# Refining an antibody against a Neisseria phage associated protein

The starting design is an antibody Fv that sits mainly against the strands of its target, a phage associated protein from Neisseria. VH covers a hydrophobic patch, while VL meets mostly charged side chains. All structures and binding effects here are predictions, with no measurement behind them.

Target: MNELISRINRFGARAKDEQSLLLKVGEICRDAAATWTTRKSESINHTAFTFTVKKDGLKEKVMIVL

Starting design: VH: QVQLQESGPGLVKPSETLSLTCTVSGGSVNPNINSWGWIRQPPGKGLEWIGSIYLREFTLYNPSLKSRVTISVDTSKNQFSLKMNSMTAADTAVYYCARFRTLGASGIVPTFLDNVDYWGQGTLVTVSS VL: QSALTQPPSVSGAPGQRVAISCTGSSALNFEDMNFHWYQQLPRTAPKLLIYGDSRRPSGVPDRFSGSQSGTSASLVITGLQPEDEADYFCQSFDSNSFVHVFGTGTKVTVL

Predicted structure:
């Protein structure tokens, strides 16, 4: 779980658009045999995503702001 | 240890704007490092989240208050603030500034924990009817 | 009108076990939510008691425990002490609406 969330955060810090972010998170989770969901909130200046990641009965959340 | 202290008027007239400031010590107010927000509690009642500010200054607000609330950060004074327009008697409450947690308990892995780990002492704001 | 409902009060004698439920409306997606608990002693600010459903911050006694099952989160106090007399609130983040939600609150009385 920790390594999985760390990979998402590292990519999220440099992500530039929604499409590439969602594709990469999907890839990271698939490679780790984890499931995930996301929700989006938009403002004038930024778009924020929360990702809920589930693996082995654990769930963790990460917020990425574009 | 992070410490939070609210400051501002204890009495506000109806229709006027509330302005509160939270002074942060023992940590940086920078929203790219820590997340901050405001929570209120009417006397004898429960807790209501007002809003919070996150990295890149992305801000979330309670939908019932969003039209009249602004949260901002002043990094030069290590403070963040609340402005709430059009105050009414229903807005009489204790107002808390707070740190919203975005790191794991040990700081090992950045996560969106979404809890509140530090609270100010609270300041009572009374709106005369 | 909170989307998280708690019993208004519970009571117990010193040494007993009390449990506080936190239940959400069907509109909440509990499987994507983590639940946190706060203790509020009389005339004081709330204090984080339990986070991430079951984790205790440093300094919180192990007689406080939390769990989540189905559409309910629970706080349990074993070995009830007079100093545990306080208000207790659950809280979570609803990812569908991007809001923090507090429970209605529970007063614990020690007999």
């Amino acid at each position: 779980m920790n390594e999985l969330i760390s990979r998402i955060n590292r990519f999220g810090a440099r992500a530039k658009d929604e499409q590439s972010l969602l594709l990469k998170v999907g890839e990271i989770c698939r490679d780790a045999a984890a499931t995930w969901t996301t929700r989006k909130s938009e403002s004038i200046n930024h778009t924020a995503f929360t990702f809920t990641v589930k693996k082995d009965g654990l769930k963790e959340k990460v917020m990425i702001v574009l | 240890q992070v410490q939070l202290q609210e400051s501002g008027p204890g009495l506000v007239k109806p229709s006027e704007t509330l302005s509160l400031t939270c002074t942060v010590s023992g940590g940086s107010v920078n929203p790219n490092i820590n997340s901050w927000g405001w929570i209120r509690q009417p006397p004898g009642k429960g807790l209501e989240w007002i809003g919070s500010i996150y990295l890149r200054e992305f801000t979330l607000y309670n939908p019932s208050l969003k039209s009249r609330v602004t949260i901002s950060v002043d990094t030069s004074k290590n403070q963040f603030s609340l402005k709430m327009n059009s105050m009414t008697a229903a807005d009489t409450a204790v107002y808390y500034c707070a740190r919203f947690r975005t790191l794991g308990a040990s700081g090992i892995v950045p996560t969106f924990l979404d809890n509140v780990d530090y609270w100010g002492q609270g300041t009572l704001v009374t709106v005369s009817s | 009108q909170s989307a998280l409902t708690q019993p208004p009060s519970v009571s117990g004698a010193p040494g007993q076990r009390v449990a506080i439920s936190c239940t959400g409306s069907s509109a909440l997606n509990f499987e994507d939510m983590n639940f946190h608990w706060y203790q509020q002693l009389p005339r004081t600010a709330p204090k984080l008691l339990i986070y991430g459903d079951s984790r205790r911050p440093s300094g919180v006694p192990d007689r406080f425990s939390g769990s989540q099952s189905g559409t309910s989160a629970s706080l349990v106090i074993t070995g009830l002490q007079p100093e545990d007399e306080a208000d207790y609130f659950c809280q979570s983040f609803d990812s569908n609406s991007f809001v923090h939600v507090f429970g209605t609150g529970t007063k614990v009385t020690v007999l």

Numbering is sequential along each chain. Antibody residues are marked VH or VL; unmarked residues are the target's. The parent sequence is the best design so far.

## 1. VL F30→Y

Q: The backbone of VL F30, in CDR-L1, hydrogen-bonds to K59. What does adding a ring hydroxyl do?

A: The variant scores far below the parent sequence. It cannot be placed reliably on the target, leaving the cause unclear.

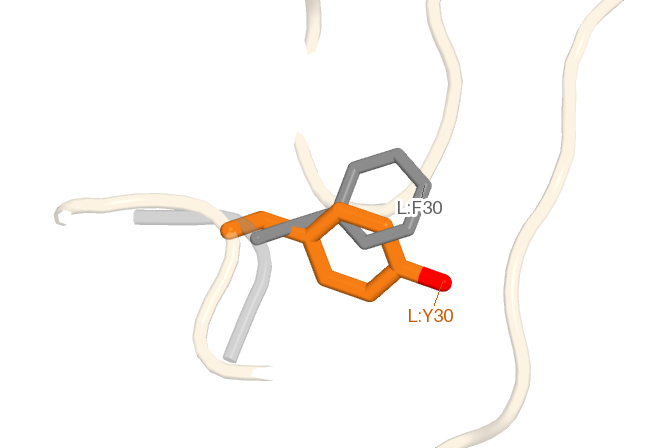
VL F30→Y on the earlier pose, with no target residue near enough to draw; close-ups show old side chains gray, new ones orange and target residues blue. The close-ups each come from a single predicted structure, whose polar contacts are dashed; the description keeps to bonds found in a majority of the models.

## 2. VH L55→I + VH I108→R

Q: VH L55 in CDR-H2 rests against V65, while VH I108 in CDR-H3 has no stable contact. How do isoleucine and arginine fare?

A: They are predicted to strengthen binding, and both carry forward. VH I55 still meets V65 and VH R108 finds no steady partner, so contacts don't explain the gain.

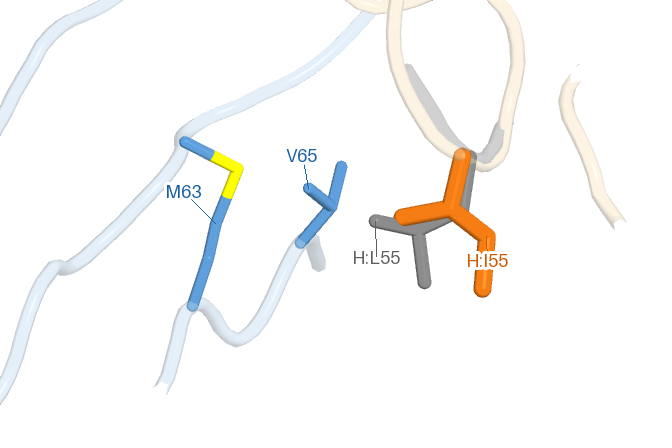
VH L55→I beside M63 and V65.

## 3. VH P110→L + VH T111→I

Q: In CDR-H3, the VH P110 backbone hydrogen-bonds to N9, and VH T111 grazes I5 and K61. Do larger hydrophobic residues matter?

A: The variant scores about level and is not kept. VH L110 packs against M63 and bonds with its backbone, VH I111 meets I5, and VH R108 reaches the backbone around A13. Contacts lost by VH V109 and VH F112 may offset these.

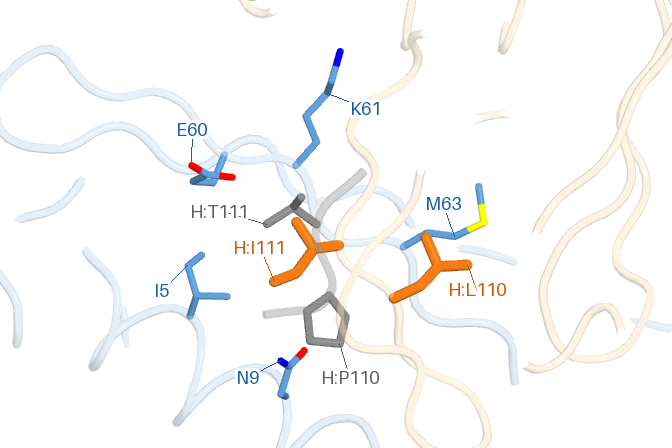
VH P110→L + VH T111→I with I5, N9, K61 and M63.

## 4. VL D32→L

Q: VL D32 in CDR-L1, initially salt-bridged to K54, now only brushes T37, T52, K54 and K61. What if it becomes leucine?

A: Binding is far less likely, by the model, and no reliable pose emerges. The charge may still help in this parent sequence, which stays.

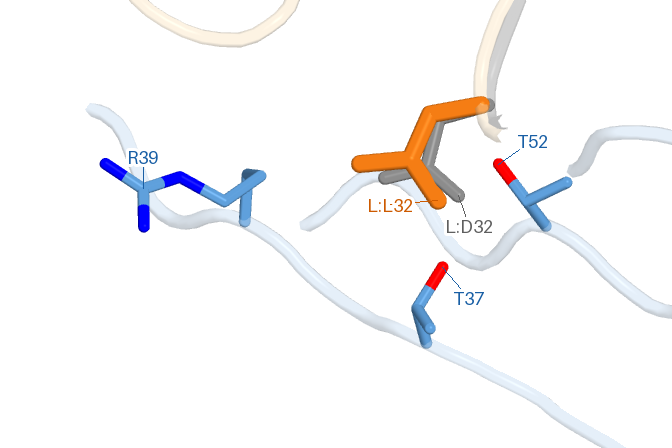
VL D32→L on the earlier pose, near T37, R39 and T52.

## 5. VH I33→K + VL D32→L

Q: VH I33 in CDR-H1 has no lasting contact. What if lysine there accompanies leucine at the loosely engaged VL D32?

A: This variant also scores far below the parent sequence, with no dependable pose. The lysine does not rescue the leucine.

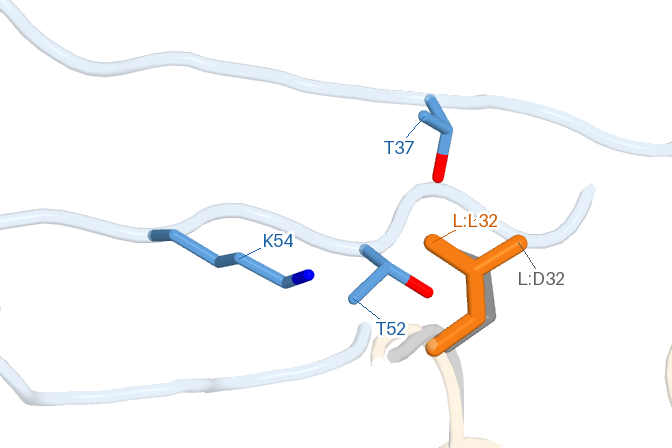
VL D32→L on the earlier pose, near T37, T52 and K54.

## 6. VH L103→F

Q: VH L103 in CDR-H3 lacks a steady partner. Does an aromatic ring change anything?

A: Predicted binding is about unchanged, plausibly because the ring finds no partner either. Leucine stays.

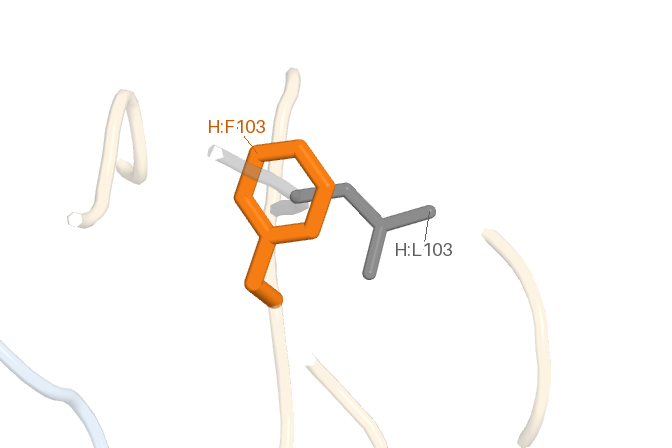
VH L103→F, with no target residue close enough to show.

## 7. VH P110→L + VL D32→L

Q: VH P110 bonds to N9 through its backbone, and VL D32 lies loosely near K54. What happens with leucine at both?

A: The modelled interaction gets much stronger, making this the parent sequence. VH L110 packs against M63 and pairs with its backbone, while VL L32 lies across T35, T37, T52 and K54. VH F58 also gains contacts.

Unlike proline, leucine has a backbone NH to offer a strand. That pairing may seat the antibody so that VL L32 can reach threonine methyl groups and the lysine's hydrocarbon stem. Neither mutation improved earlier variants, suggesting they depend on each other.

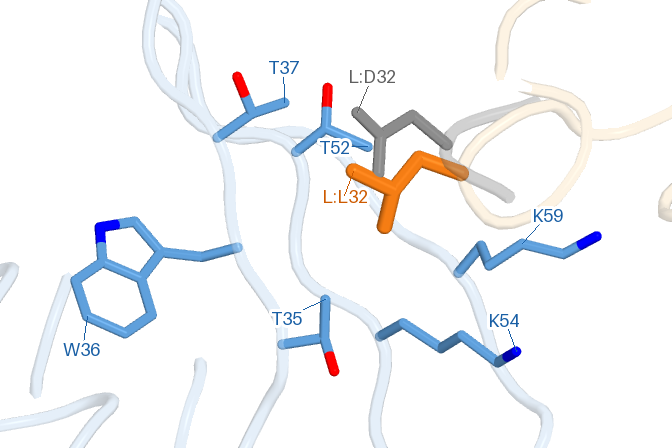
VL D32→L among T35, T37, T52 and K54.

## 8. VH L110→F + VL F30→Y

Q: VH L110 holds M63, and VL F30 now just skims K59. How do larger side chains do?

A: The variant is predicted to bind far worse and is dropped. VH F110 keeps the M63 contacts and the VL Y30 backbone bonds to K59, but VH F58 loses E42 and H46. Either mutation could be responsible.

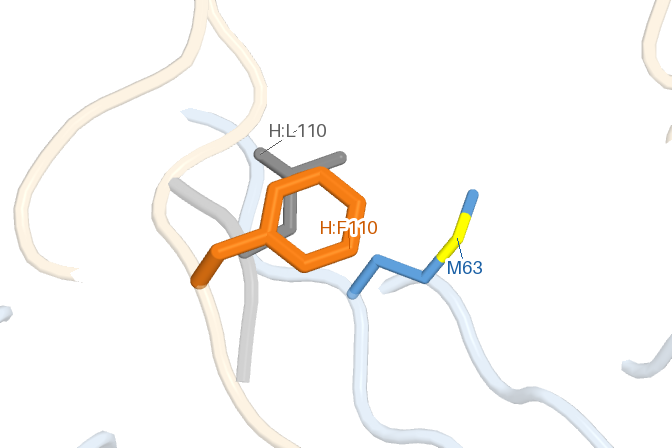
VH L110→F beside M63.

## 9. VH V109→D + VH L110→I

Q: VH V109 nestles against N9, G12, A13 and I64, next to VH L110 on M63. What do aspartate and isoleucine bring?

A: The modelled interaction gets much weaker, so neither is kept. VH D109 only grazes A13, and VH I110 packs against M63 and its surroundings without the backbone bond. Charge probably suits this snug site poorly, though the effects cannot be separated.

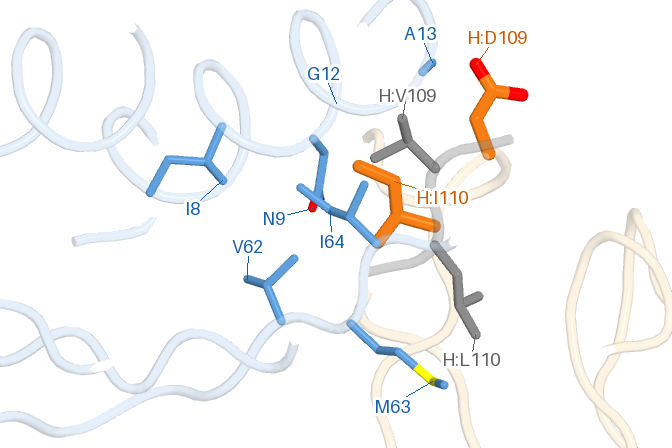
VH V109→D + VH L110→I with N9, G12, A13, M63 and I64.

## 10. VH R101→G

Q: VH R101 in CDR-H3 makes no consistent target contact. What follows from removing its side chain?

A: The variant scores above the parent sequence and replaces it. Glycine makes no steady contact either, but VL R55 regains a salt bridge to E60, while VL F93 and VL F98 lose some packing. Any benefit is probably indirect, perhaps through loop flexibility.

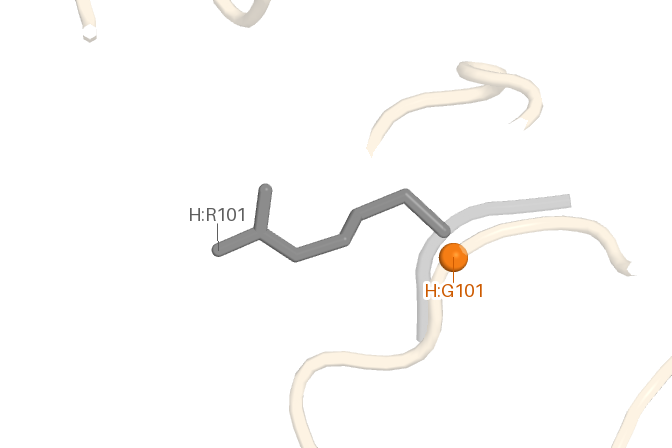
VH R101→G, with no target residue within drawing range.

## 11. VH L110→F

Q: VH L110 engages M63 through backbone and side chain. What does phenylalanine do alone?

A: It is predicted to weaken binding greatly, so leucine stays. The same contacts persist and don't explain the drop; the ring may be too bulky.

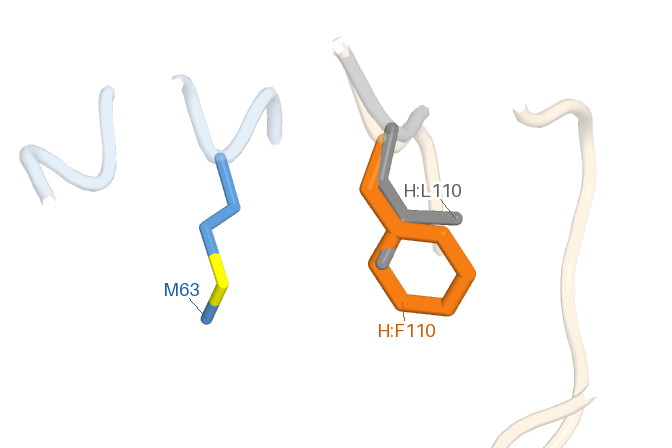
VH L110→F next to M63.

## 12. VH F112→R

Q: VH F112 in CDR-H3 lies against T50, K61, V62 and M63, pairing with the K61 backbone. How does arginine compare?

A: It scores far below the parent sequence. VH R112 keeps the backbone bond and forms a salt bridge with E60, which apparently cannot replace the ring's packing.

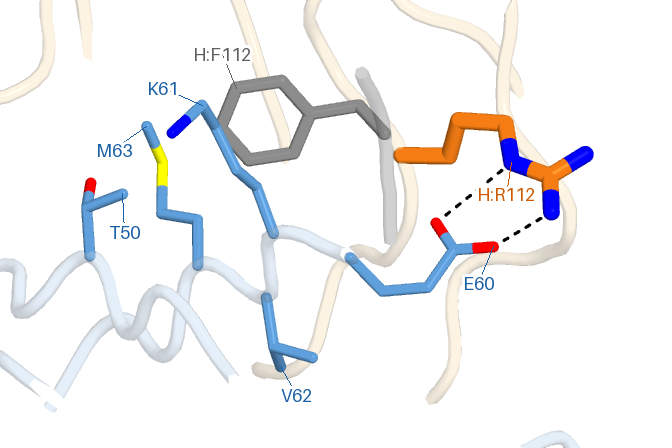
VH F112→R with T50, E60, K61, V62 and M63.

## 13. VH F58→N + VH L110→F

Q: VH F58 in CDR-H2 spans S41, E42, S43, H46, A48, M63 and V65, and VH L110 grips M63. What if one loses a ring and the other gains one?

A: The variant is much less likely to bind, by the model, and has no trustworthy pose. Lost aromatic packing may contribute, but VH L110→F is already damaging alone.

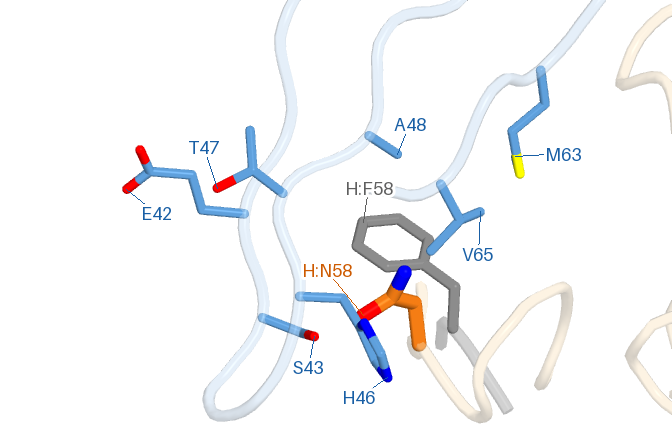
VH F58→N on the earlier pose, near E42, H46, A48, M63 and V65.

## 14. VH Y54→D + VL S95→A

Q: VH Y54 in CDR-H2 leans on M63, and VL S95 in CDR-L3 brushes R39. What do aspartate and alanine do?

A: Predicted binding is far worse, with no settled pose, and the parent sequence stands. Trading a ring for a charge beside methionine is the likelier cause, though it is not tested alone.

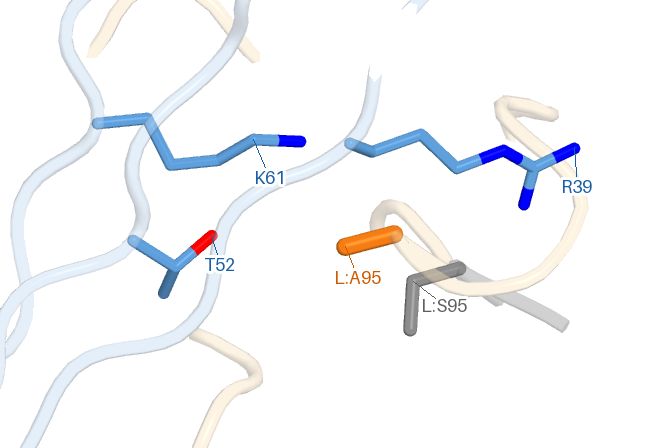
VL S95→A on the earlier pose, near R39, T52 and K61.

## 15. VH R108→K + VL F98→Y

Q: VH R108 now hydrogen-bonds to the backbones of G12, A15 and V65, while VL F98 in CDR-L3 covers R39 and S41. Do conservative mutations register?

A: The variant scores about level and is not adopted. VH K108 keeps the A15 and V65 bonds but loses G12, while VL Y98 adds a hydrogen bond to T50. Similar chemistry probably preserves the fit.

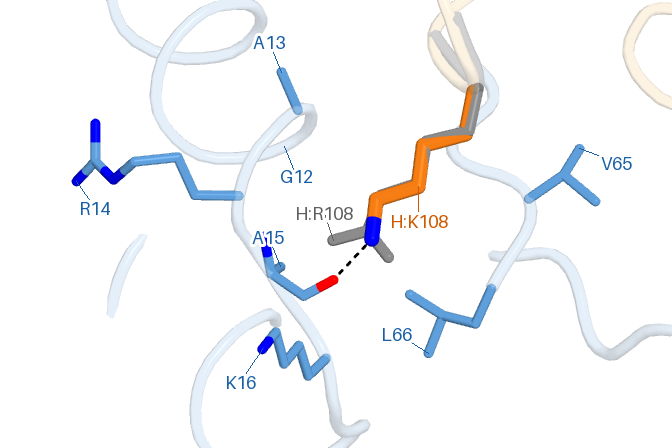
VH R108→K with G12, A13, A15 and V65.

## What this target wants

The best design, variant 10, carries VH L55→I + VH R101→G + VH I108→R + VH P110→L + VL D32→L. It is predicted to bind far better than the start, with a confidently modelled interface.

Final design: VH: QVQLQESGPGLVKPSETLSLTCTVSGGSVNPNINSWGWIRQPPGKGLEWIGSIYIREFTLYNPSLKSRVTISVDTSKNQFSLKMNSMTAADTAVYYCARFGTLGASGRVLTFLDNVDYWGQGTLVTVSS VL: QSALTQPPSVSGAPGQRVAISCTGSSALNFELMNFHWYQQLPRTAPKLLIYGDSRRPSGVPDRFSGSQSGTSASLVITGLQPEDEADYFCQSFDSNSFVHVFGTGTKVTVL

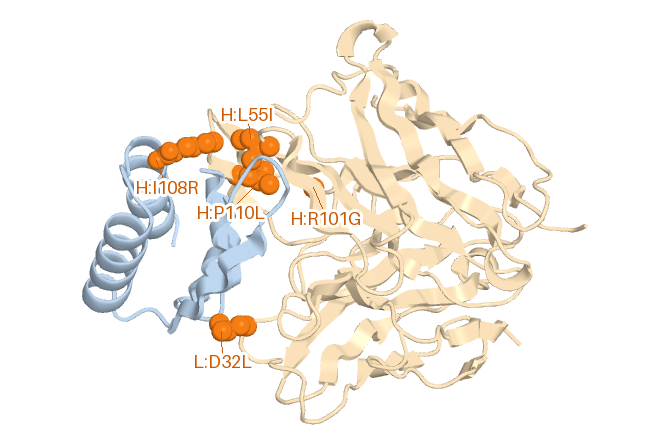
The final complex, with the target pale blue, the antibody pale orange and side chains changed from the start as orange spheres.

The predictions favor a CDR-H3 that pairs its backbone with the target strand at K61, M63 and V65. They prefer phenylalanine at VH 112, a small hydrophobic residue at VH 109, and leucine at VH 110 together with leucine at VL 32. Arginine or lysine appears to serve at VH 108, and glycine beats arginine at VH 101. Around this core, VH Y54, VH I55 and VH F58 cover M63 and V65, while VH D114, VL D53 and VL R55 offer opposite charges to K61, K59 and E60.

The predictions argue against phenylalanine at VH 110, arginine at VH 112, tyrosine at VL 30, and leucine at VL 32 without its partner. Less certainly, since these mutations came in pairs, they disfavor polar replacements at VH 54, VH 58 and VH 109.